The binder, an antibody Fv, covered a mixed surface of helix, strand and loop on a glycosyltransferase family 2 protein from Desulfovibrio piger. Polar and charged side chains lay there among exposed aliphatic ones and accessible backbone groups. All structures and binding outcomes described here were predicted by computation, and none came from an experiment.

Target sequence: MPAISVLLPVYNAAHFIEKAITSILTQTMKNFEFIIINDGSTDSSGEILQKFAHKDIRIRLVQRPNKGLISTLNEGIALARSPFIARMDADDIRTPQSAKMSI

Starting Fv: VH: QVQLVESGGGLVQPGGSLRLSCAASGLTLDDYLMNWVRQAPGKGLEWVSVITSIGDTYYADSVKGRFTISRHNSKNTLYLEMNSLRPEDTAVYYCARGTYTYPYAFDVWGQGTTVTVSS VL: DIQLTQSPSSLSASVGDRVTITCQASQDIGSYLNWYQQKPGKAPKLLIYDASKLQTGVPSRFSASGSGTDFTFTISSLQPEDIATYYCQHYYGDGGGLWTFGGGTKVEIK

In silico complex, binder last:
């Protein structure tokens, strides 16, 4: 059972997701699951996410048609195996300066 | 066109060792989560081991410390080195590719190779 | 640890019958359940992923549904070539047992 469930909603964030994901994967605390939900991106987000999913088994990648941020967050919370959920700053996926993680 | 072909199975005594191979064609092994899955006679499927695209390895508790998964990239071949074999390791061993679209399913399977551990 | 319980363990049906198999997860797993077919003497084949999505090339008589803990797999009109054991499967990213299969459901023709 992971100590933390990290939740990252993704929508058209190809320019930012590599740095965001790498920052989580390289943390010194390693006992976590990383739930990433691609909410129907139309850019190269999906391809980038698939490459990460093959690199690190802690990633739980979901790719499906767009349903909106709230539905995506609720889906991620339902998947979480840890009672502690750390959300990356999903509301800021639209701009670079607002793409930061809350852990 | 995508194929996985296992080999190296056989009869071995308890405590013995065996190395399985899985040759891939139509795919590059180090782009995927590559797995071994086994099936004891008359039983269900049991996951054994995975190697990630960057070489990290993980094992089921039943084989941890005895089995080693590895990959030779230029030969495009996956391996399972099995040591300290037990009768309960008797099974058909499959290599299987994790899906690239929805990780966590196995979308390509080999035909399997049979390992029998008995005296 | 997530356990998958399939029901029934075996069944016999006639050609043309509707066949239903269930898979129950020990906790909520969303839609993250896959279904495989294993014909006698053959390797497993992925039929359905993400609870309900048909893999390319899978006949439309196969379908599945469910979310949370209760999942159903259906063959709308059983054919002779559908004799197989069917498995559900989930993944939960824990180092001890990353992939979990149900116990299987053996389907035979009467």
């Amino acid at each position: 059972m992971p100590a933390i469930s990290v939740l990252l909603p993704v929508y058209n964030a190809a320019h930012f997701i590599e740095k965001a994901i790498t920052s989580i994967l390289t943390q010194t605390m390693k006992n976590f699951e990383f739930i990433i939900i691609n909410d129907g991106s139309t850019d190269s987000s999906g391809e980038i996410l698939q490459k990460f999913a093959h690199k690190d088994i802690r990633i739980r990648l979901v790719q499906r048609p767009n349903k909106g941020l709230i539905s995506t967050l609720n889906e991620g919370i339902a998947l979480a195996r840890s009672p502690f959920i750390a959300r990356m700053d999903a509301d800021d996926i639209r701009t670079p300066q607002s793409a930061k993680m809350s852990i | 066109q995508v194929q996985l072909v296992e080999s190296g199975g056989g009869l071995v005594q308890p405590g013995g060792s065996l190395r399985l191979s899985c040759a891939a064609s139509g795919l590059t092994l180090d782009d995927y989560l590559m797995n071994w899955v086994r099936q004891a006679p008359g039983k269900g499927l049991e996951w054994v081991s995975v190697i990630t695209s960057i070489g990290d390895t993980y094992y089921a508790d039943s084989v941890k410390g005895r089995f080693t998964i590895s990959r030779h990239n230029s030969k495009n071949t996956l391996y399972l080195e099995m040591n300290s074999l037990r009768p309960e390791d008797t099974a058909v061993y499959y290599c299987a590719r994790g899906t690239y679209t929805y990780p966590y399913a196995f979308d390509v399977w080999g035909q399997g190779t049979t390992v029998t551990v008995s005296s | 640890d997530i356990q998958l319980t399939q029901s029934p363990s075996s069944l016999s049906a006639s050609v043309g019958d509707r066949v239903t198999i269930t898979c129950q997860a020990s906790q909520d797993i969303g839609s993250y359940l896959n279904w495989y077919q294993q014909k006698p003497g053959k390797a497993p084949k992925l039929l359905i992923y993400d609870a309900s999505k048909l893999q390319t090339g899978v006949p439309s008589r196969f379908s599945a549904s469910g979310s949370g803990t209760d999942f159903t797999f259906t063959i709308s009109s059983l054919q002779p070539e559908d004799i197989a054991t069917y498995y559900c499967q989930h993944y939960y990213g824990d180092g001890g047992g990353l992939w979990t299969f149900g116990g299987g459901t053996k389907v035979e023709i009467k």

Residues were numbered sequentially along each chain, not by an antibody scheme. Binder residues carry the prefix VH or VL, and unprefixed residues belong to the target. Each design was built on and compared with the best so far, the incumbent, initially the starting Fv.

## Design 1

VH p.Thr52His was strongly disfavored by the calculation. VH Thr52, in CDR-H2, had packed against Lys55, and with histidine no reliable binding pose emerged. The ring may have been too bulky for a position that held a compact threonine.

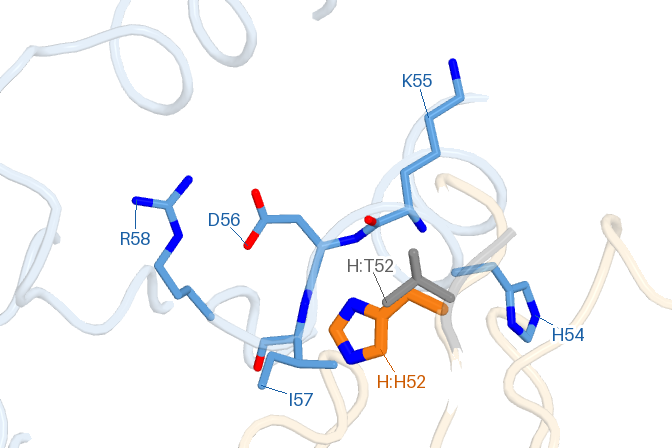
VH p.Thr52His superposed on the earlier pose near His54, Lys55 and Ile57, with the old side chain gray, the new one orange and target residues blue. The close-ups each come from a single predicted structure, whose polar contacts are dashed; the discussion ignores those that don't recur across predictions.

## Design 2

VH p.Asp56Asn was neither favored nor disfavored, and the incumbent stood. Both side chains only grazed Lys55, so the CDR-H2 aspartate's negative charge probably contributed little despite the nearby lysine.

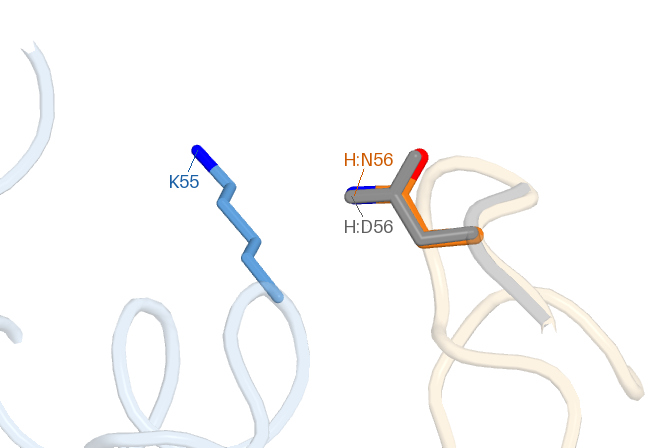
VH p.Asp56Asn beside Lys55.

## Design 3

The calculation was indifferent to VL p.Gly30Phe. The CDR-L1 glycine had made no lasting target contact, whereas phenylalanine lay against Ala78 and Leu79, and VH Thr101 gained packing on Gln63. The added contacts brought no evident advantage, and the mutation was not kept.

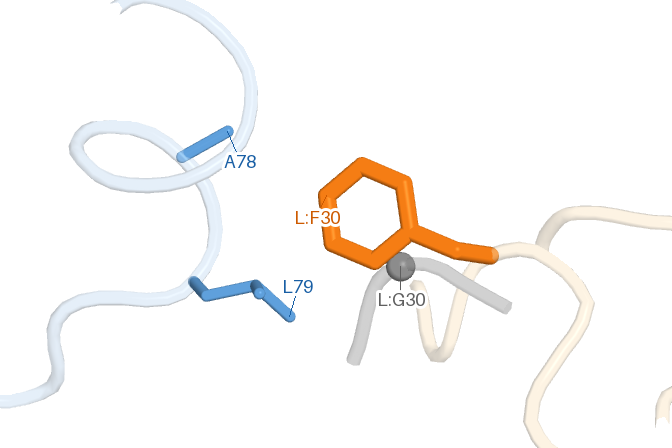
VL p.Gly30Phe with Ala78 and Leu79.

## Design 4

VH p.Tyr100Asp + VH p.Pro103Ile, both in CDR-H3, came out level with the incumbent and were dropped. VH Asp100 replaced the tyrosine's packing on Gln50 and His54 with a backbone hydrogen bond to Gln50. VH Ile103 packed on Ala53 and His54, where proline had no steady contact. Meanwhile VL Tyr32 lost its packing on Leu79, and VL Tyr91 its hydrogen bond to the Ile57 backbone. Gains and losses may have cancelled.

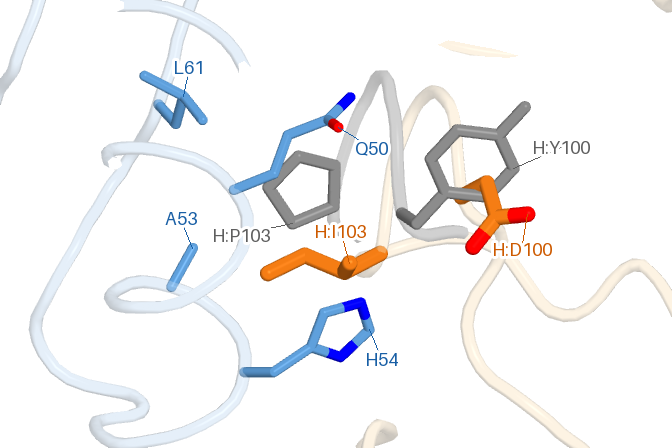
VH p.Tyr100Asp + VH p.Pro103Ile with Gln50, Ala53, His54 and Leu61.

## Design 5

The calculation heavily disfavored VH p.Thr52Phe + VL p.Tyr92Gly, and could not place the Fv with confidence. VH Thr52 had rested on Lys55, while VL Tyr92 in CDR-L3 had packed on Arg81 and made a backbone hydrogen bond to it. Design 1 suggested that a ring at VH 52 could suffice for the setback, although the glycine may have contributed.

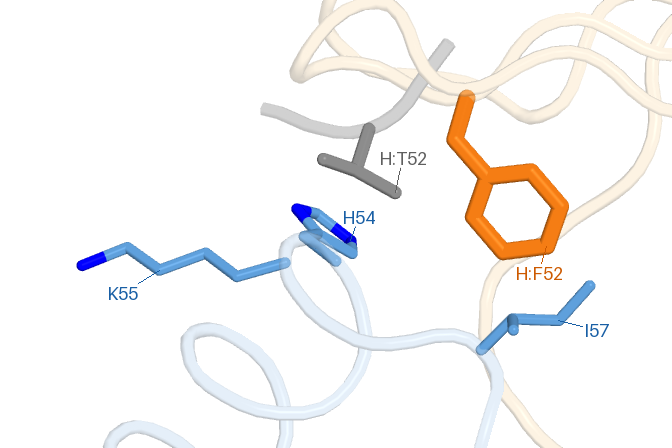
VH p.Thr52Phe with His54, Lys55 and Ile57.

## Design 6

VH p.Tyr32Leu + VH p.Tyr102Pro were also strongly disfavored, leaving no dependable pose. VH Tyr32 in CDR-H1 had packed on His54, and VH Tyr102 had hydrogen-bonded to the Gln63 backbone. Proline lacks both a hydroxyl and a backbone NH and could have reshaped CDR-H3, but the two mutations were not separated.

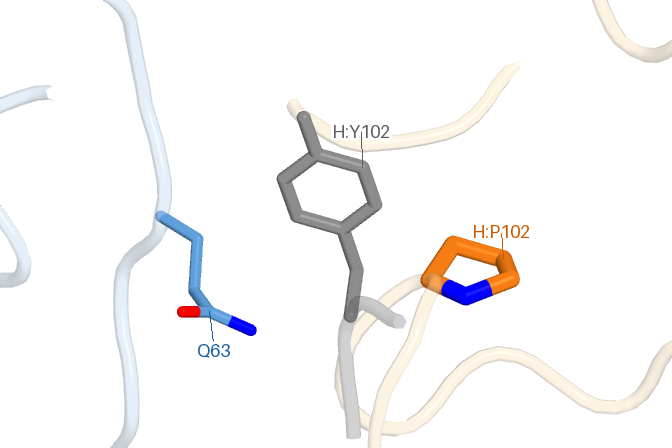
VH p.Tyr102Pro superposed on the earlier pose near Gln63.

## Design 7

VL p.Tyr32Lys was disfavored by a wide margin. This CDR-L1 tyrosine had packed on Val62 and Leu79 and hydrogen-bonded to Glu75, and the lysine variant had no credible pose. Although lysine might have paired with the glutamate, a flexible, charged chain was probably a poor cover for the hydrophobic patch.

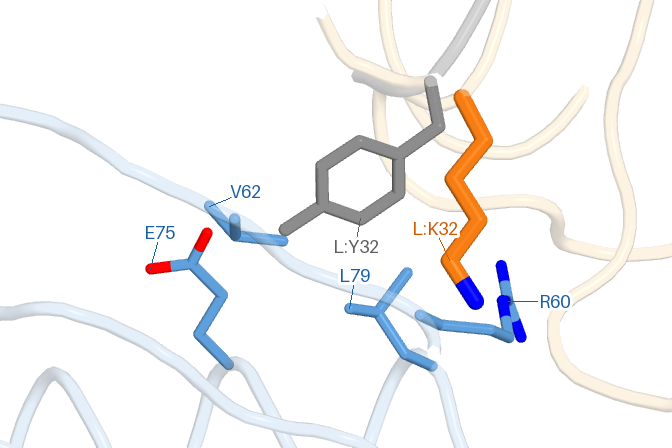
VL p.Tyr32Lys superposed on the earlier pose near Arg60, Val62, Glu75 and Leu79.

## Design 8

VH p.Leu33Pro + VH p.Tyr58Val were sharply disfavored by the calculation. VH Leu33 in CDR-H1 had packed on His54, and VH Tyr58 in CDR-H2 on Ile57; afterwards the pose was uncertain. Both replacements reduced the surface available for packing, and proline may also have distorted its loop. Either could have been responsible.

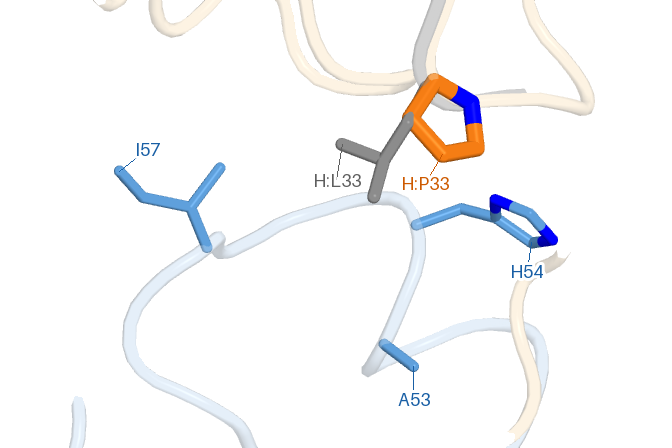
VH p.Leu33Pro superposed on the earlier pose near Ala53, His54 and Ile57.

## Design 9

With VH p.Ser53Thr + VL p.Gly30Asp, the design was strongly disfavored and no pose could be trusted. VH Ser53 in CDR-H2 had packed on His54 and bonded to its backbone through both side chain and main chain, a close fit that an extra methyl might disturb. VL 30 had tolerated phenylalanine, but that did not rule out a penalty for aspartate's charge.

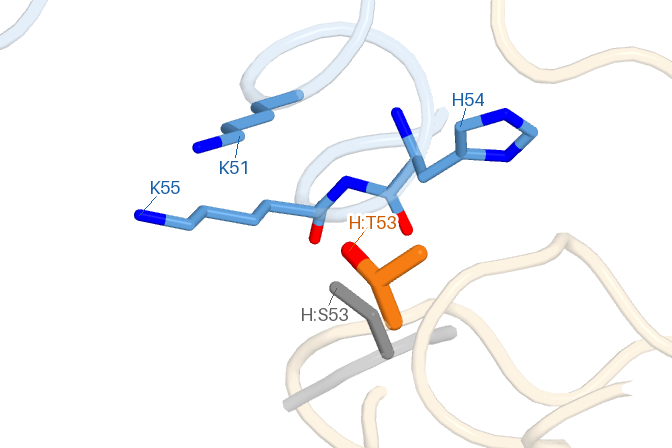
VH p.Ser53Thr superposed on the earlier pose near Lys51, His54 and Lys55.

## Design 10

VH p.Thr52Tyr was heavily disfavored. The threonine's packing on Lys55 again gave way to an unresolved pose. Histidine, phenylalanine and tyrosine differ in polarity but share a bulky ring, making limited space the simplest explanation for all three results.

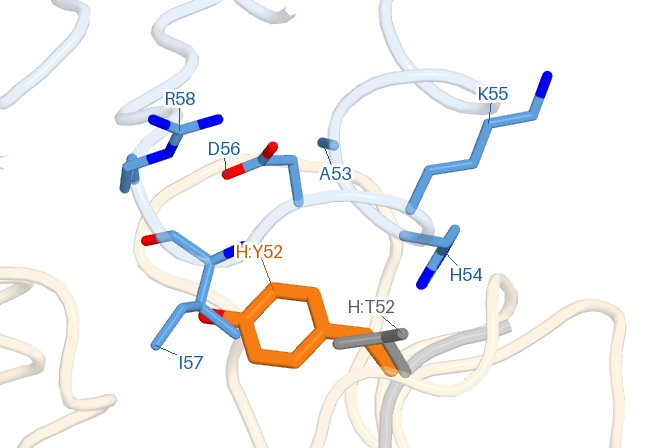
VH p.Thr52Tyr superposed on the earlier pose near His54, Lys55, Asp56 and Ile57.

## Design 11

The calculation favored VH p.Tyr100Asn + VH p.Tyr104Arg, and this design became the incumbent. VH Asn100 kept the packing on Gln50 and His54 and added a hydrogen bond to His54. In the same loop, VH Tyr104 had bonded to the backbone of Ile59 and Leu61 and packed on Ile59 and Arg60. Arginine instead bonded to the backbone of Ala53, Asp56 and Ile59 and packed on Ala53. Its guanidinium group can donate to several carbonyls at once, which plausibly suited this turn from helix to strand, though neither mutation was tested alone.

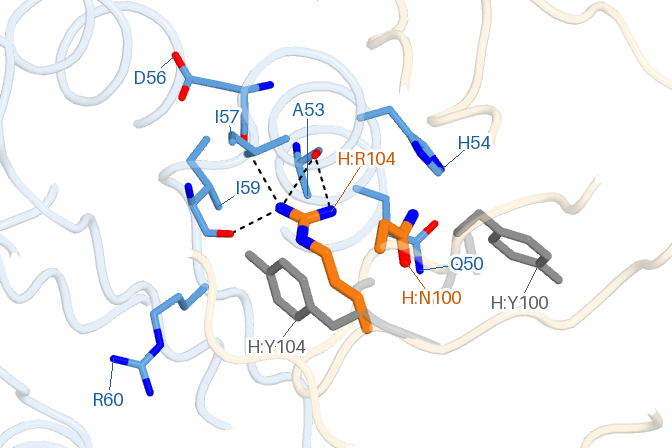
VH p.Tyr100Asn + VH p.Tyr104Arg with Gln50, Ala53, His54, Asp56 and Ile59.

## Design 12

VH p.Leu33Ala was strongly disfavored against the new incumbent, and yielded no convincing pose. The leucine had packed on His54 and made a backbone hydrogen bond to it. Because alanine retains the same backbone groups, the loss of hydrophobic bulk was the likelier cause.

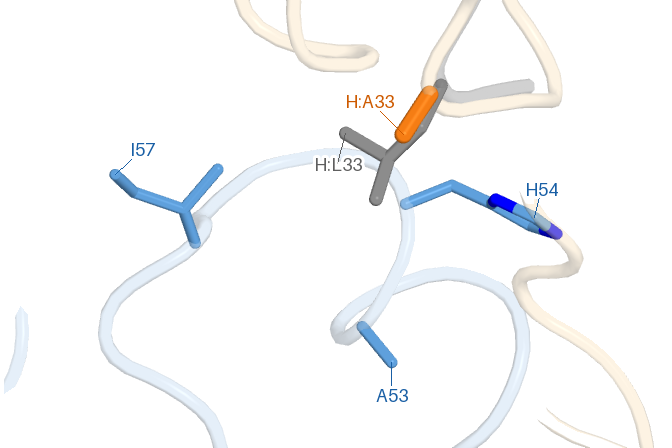
VH p.Leu33Ala superposed on the earlier pose near Ala53, His54 and Ile57.

## Design 13

VH p.Leu33Ile + VH p.Asn100Tyr were favored by the calculation and carried forward, together with VH Arg104. Isoleucine preserved the leucine's packing and backbone bond at His54. The restored VH Tyr100 still packed on Gln50 and His54, with backbone hydrogen bonds to both replacing the asparagine's bond to His54.

Elsewhere, VH Pro103 gained packing on Ala53 and His54, and VL Ser31 bonded to Arg60. VH Tyr102 lost its packing on Arg60 and its backbone pairing with Leu61, and VL Tyr32 left Leu79. Closer enclosure of His54 may have outweighed these losses, but the credit could not be divided between the mutations.

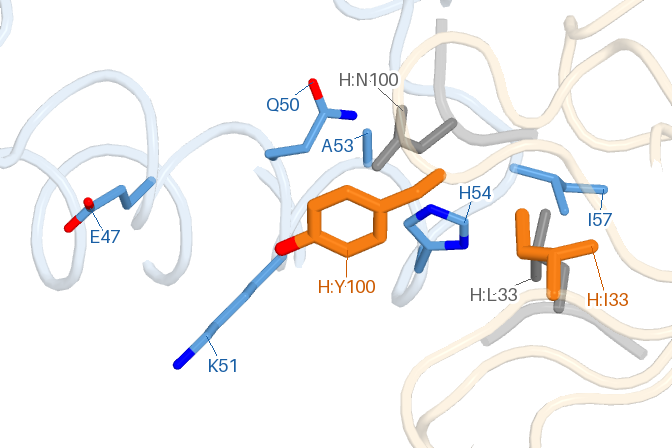
VH p.Leu33Ile + VH p.Asn100Tyr near Gln50, Ala53 and His54, with the earlier binder superposed on the new pose.

## Design 14

VL p.Asp28Ser + VL p.Gly96Ser left the calculation's preference essentially unchanged and were not retained. In CDR-L1, VL Asp28 had brushed Arg81, and serine brushed both Arg81 and Met1. In CDR-L3, the glycine's faint contact with Ile57 disappeared. VL Tyr92 traded its contacts with Met1 for a backbone hydrogen bond to Arg81. Both mutated positions appeared peripheral.

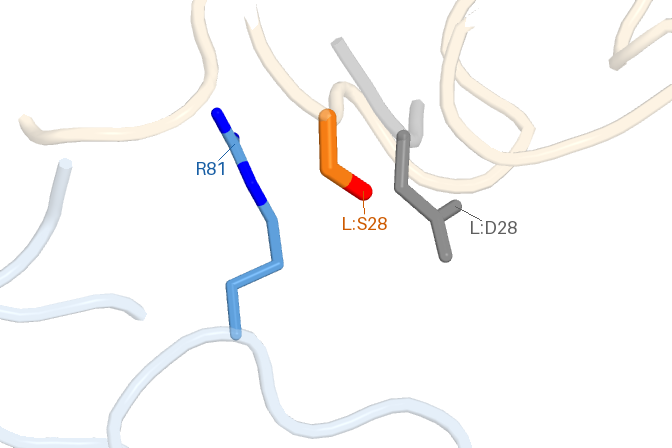
VL p.Asp28Ser beside Arg81.

## Design 15

The calculation strongly disfavored VH p.Ile54Thr + VH p.Tyr100Ile. In CDR-H2, threonine kept the isoleucine's packing on Lys55 and added a hydrogen bond to its backbone. VH Ile100 packed on Gln50, Ala53 and His54 but lacked the tyrosine's backbone bonds. The contacts that VH Pro103 and VL Ser31 had gained in design 13 vanished, while VH Tyr102 re-engaged Arg60 and Leu61. These exchanges did not readily explain so large a setback.

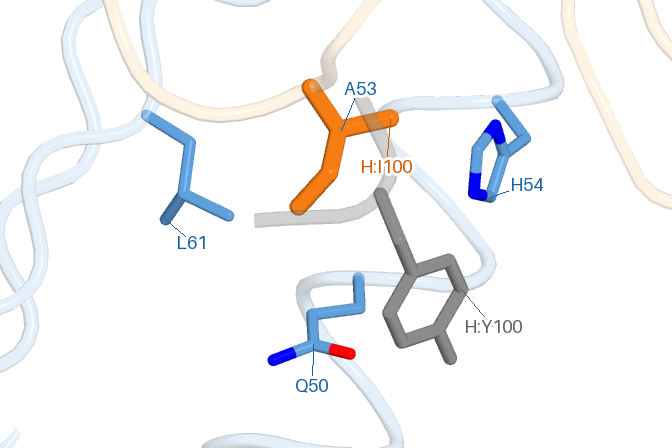
VH p.Tyr100Ile near Gln50, Ala53, His54 and Leu61, with the earlier binder superposed on the new pose.

## Design 16

VH p.Tyr32Leu + VH p.Tyr58Arg were disfavored, though less severely. VH Leu32 still packed on His54, whereas VH Arg58 only skimmed Ile57, on which the tyrosine had packed. Losing the aromatic cover over this hydrophobic residue was a plausible cause, although a cost from the leucine could not be excluded.

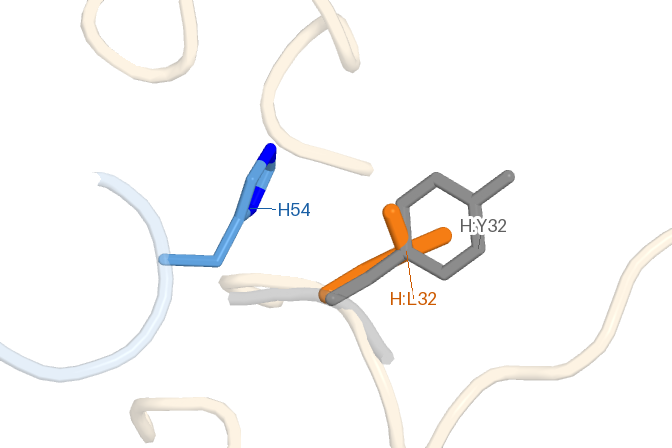
VH p.Tyr32Leu beside His54.

## Design 17

VL p.Tyr91Asn was favored by the calculation and gave a new incumbent. The CDR-L3 tyrosine had packed on Ile57 and bonded to its backbone, yet asparagine made no persistent target contact. The pose shifted: VH Tyr100 gained packing on Leu61, and VH Tyr102 packed on and bonded to Arg60. VH Tyr100 lost its backbone bond to His54, and VH Pro103 left Ala53 and His54. The benefit was presumably indirect, with the smaller residue letting CDR-H3 settle against the target strand.

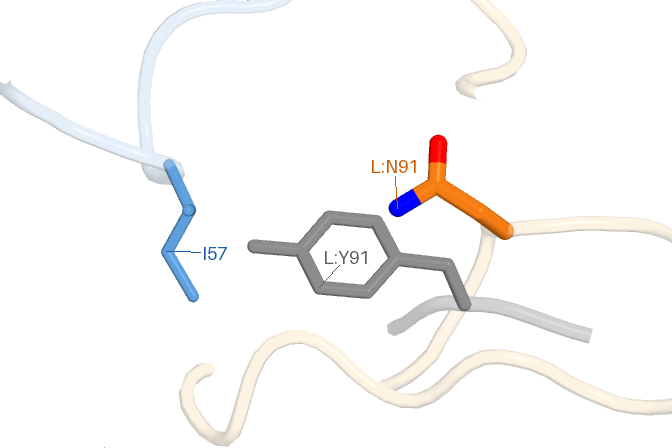
VL p.Tyr91Asn near Ile57.

## Design 18

VL p.Tyr92Leu was neither favored nor disfavored, so the incumbent remained. Leucine kept the packing on Arg81 without the backbone hydrogen bond, suggesting that neither that bond nor an aromatic ring was essential here.

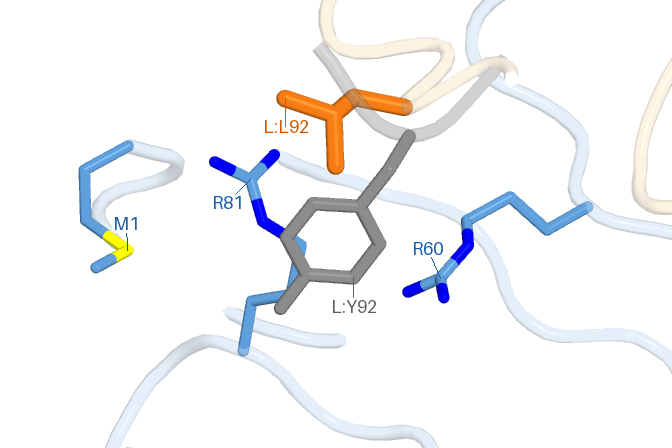
VL p.Tyr92Leu with Met1, Arg60 and Arg81.

## The final design and the target's preferences

Design 17 was the best overall, carrying VH p.Leu33Ile + VH p.Tyr104Arg + VL p.Tyr91Asn. The calculation strongly favored it over the starting Fv and modelled its interface with confidence.

Final Fv: VH: QVQLVESGGGLVQPGGSLRLSCAASGLTLDDYIMNWVRQAPGKGLEWVSVITSIGDTYYADSVKGRFTISRHNSKNTLYLEMNSLRPEDTAVYYCARGTYTYPRAFDVWGQGTTVTVSS VL: DIQLTQSPSSLSASVGDRVTITCQASQDIGSYLNWYQQKPGKAPKLLIYDASKLQTGVPSRFSASGSGTDFTFTISSLQPEDIATYYCQHNYGDGGGLWTFGGGTKVEIK

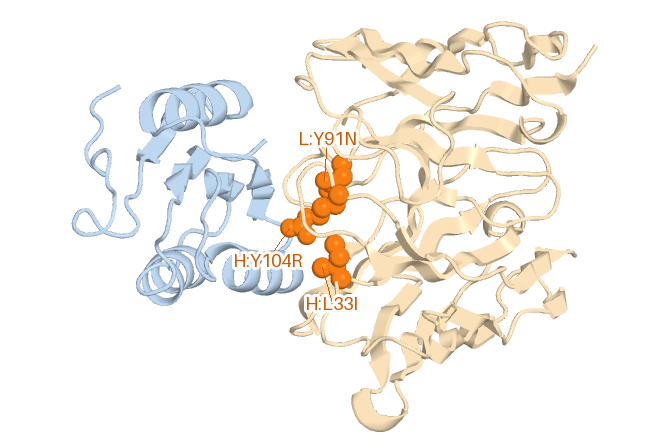
The final complex, with the target pale blue, the binder pale orange and side chains that differ from the start shown as orange spheres.

The predictions favored a close grip by VH on the helix end at His54 and Lys55. This called for a branched hydrophobic residue at VH 33, where isoleucine or leucine served, and a compact one such as threonine at VH 52. VH Tyr32, Ser53 and Ile54 completed the grip and VH Tyr58 covered Ile57, although these were only mutated alongside other positions.

In CDR-H3, the favored arrangement had VH Arg104 donating hydrogen bonds to the backbone of Ala53, Asp56 and Ile59. VH Tyr100 spanned Gln50, His54 and Leu61, though that position also accepted polar residues, and VH Tyr102 lay along Arg60 and Leu61 and reached Leu79. In VL, the predictions preferred tyrosine at 32 against Leu79, the smaller asparagine at 91, and either tyrosine or leucine at 92 against Arg81.

The clearest changes to avoid were a ring at VH 52, alanine at VH 33 and lysine at VL 32. Proline at VH 33 or VH 102 appeared only in disfavored pairs, while the peripheral mutations in designs 2, 3 and 14 offered no predicted gain in binding.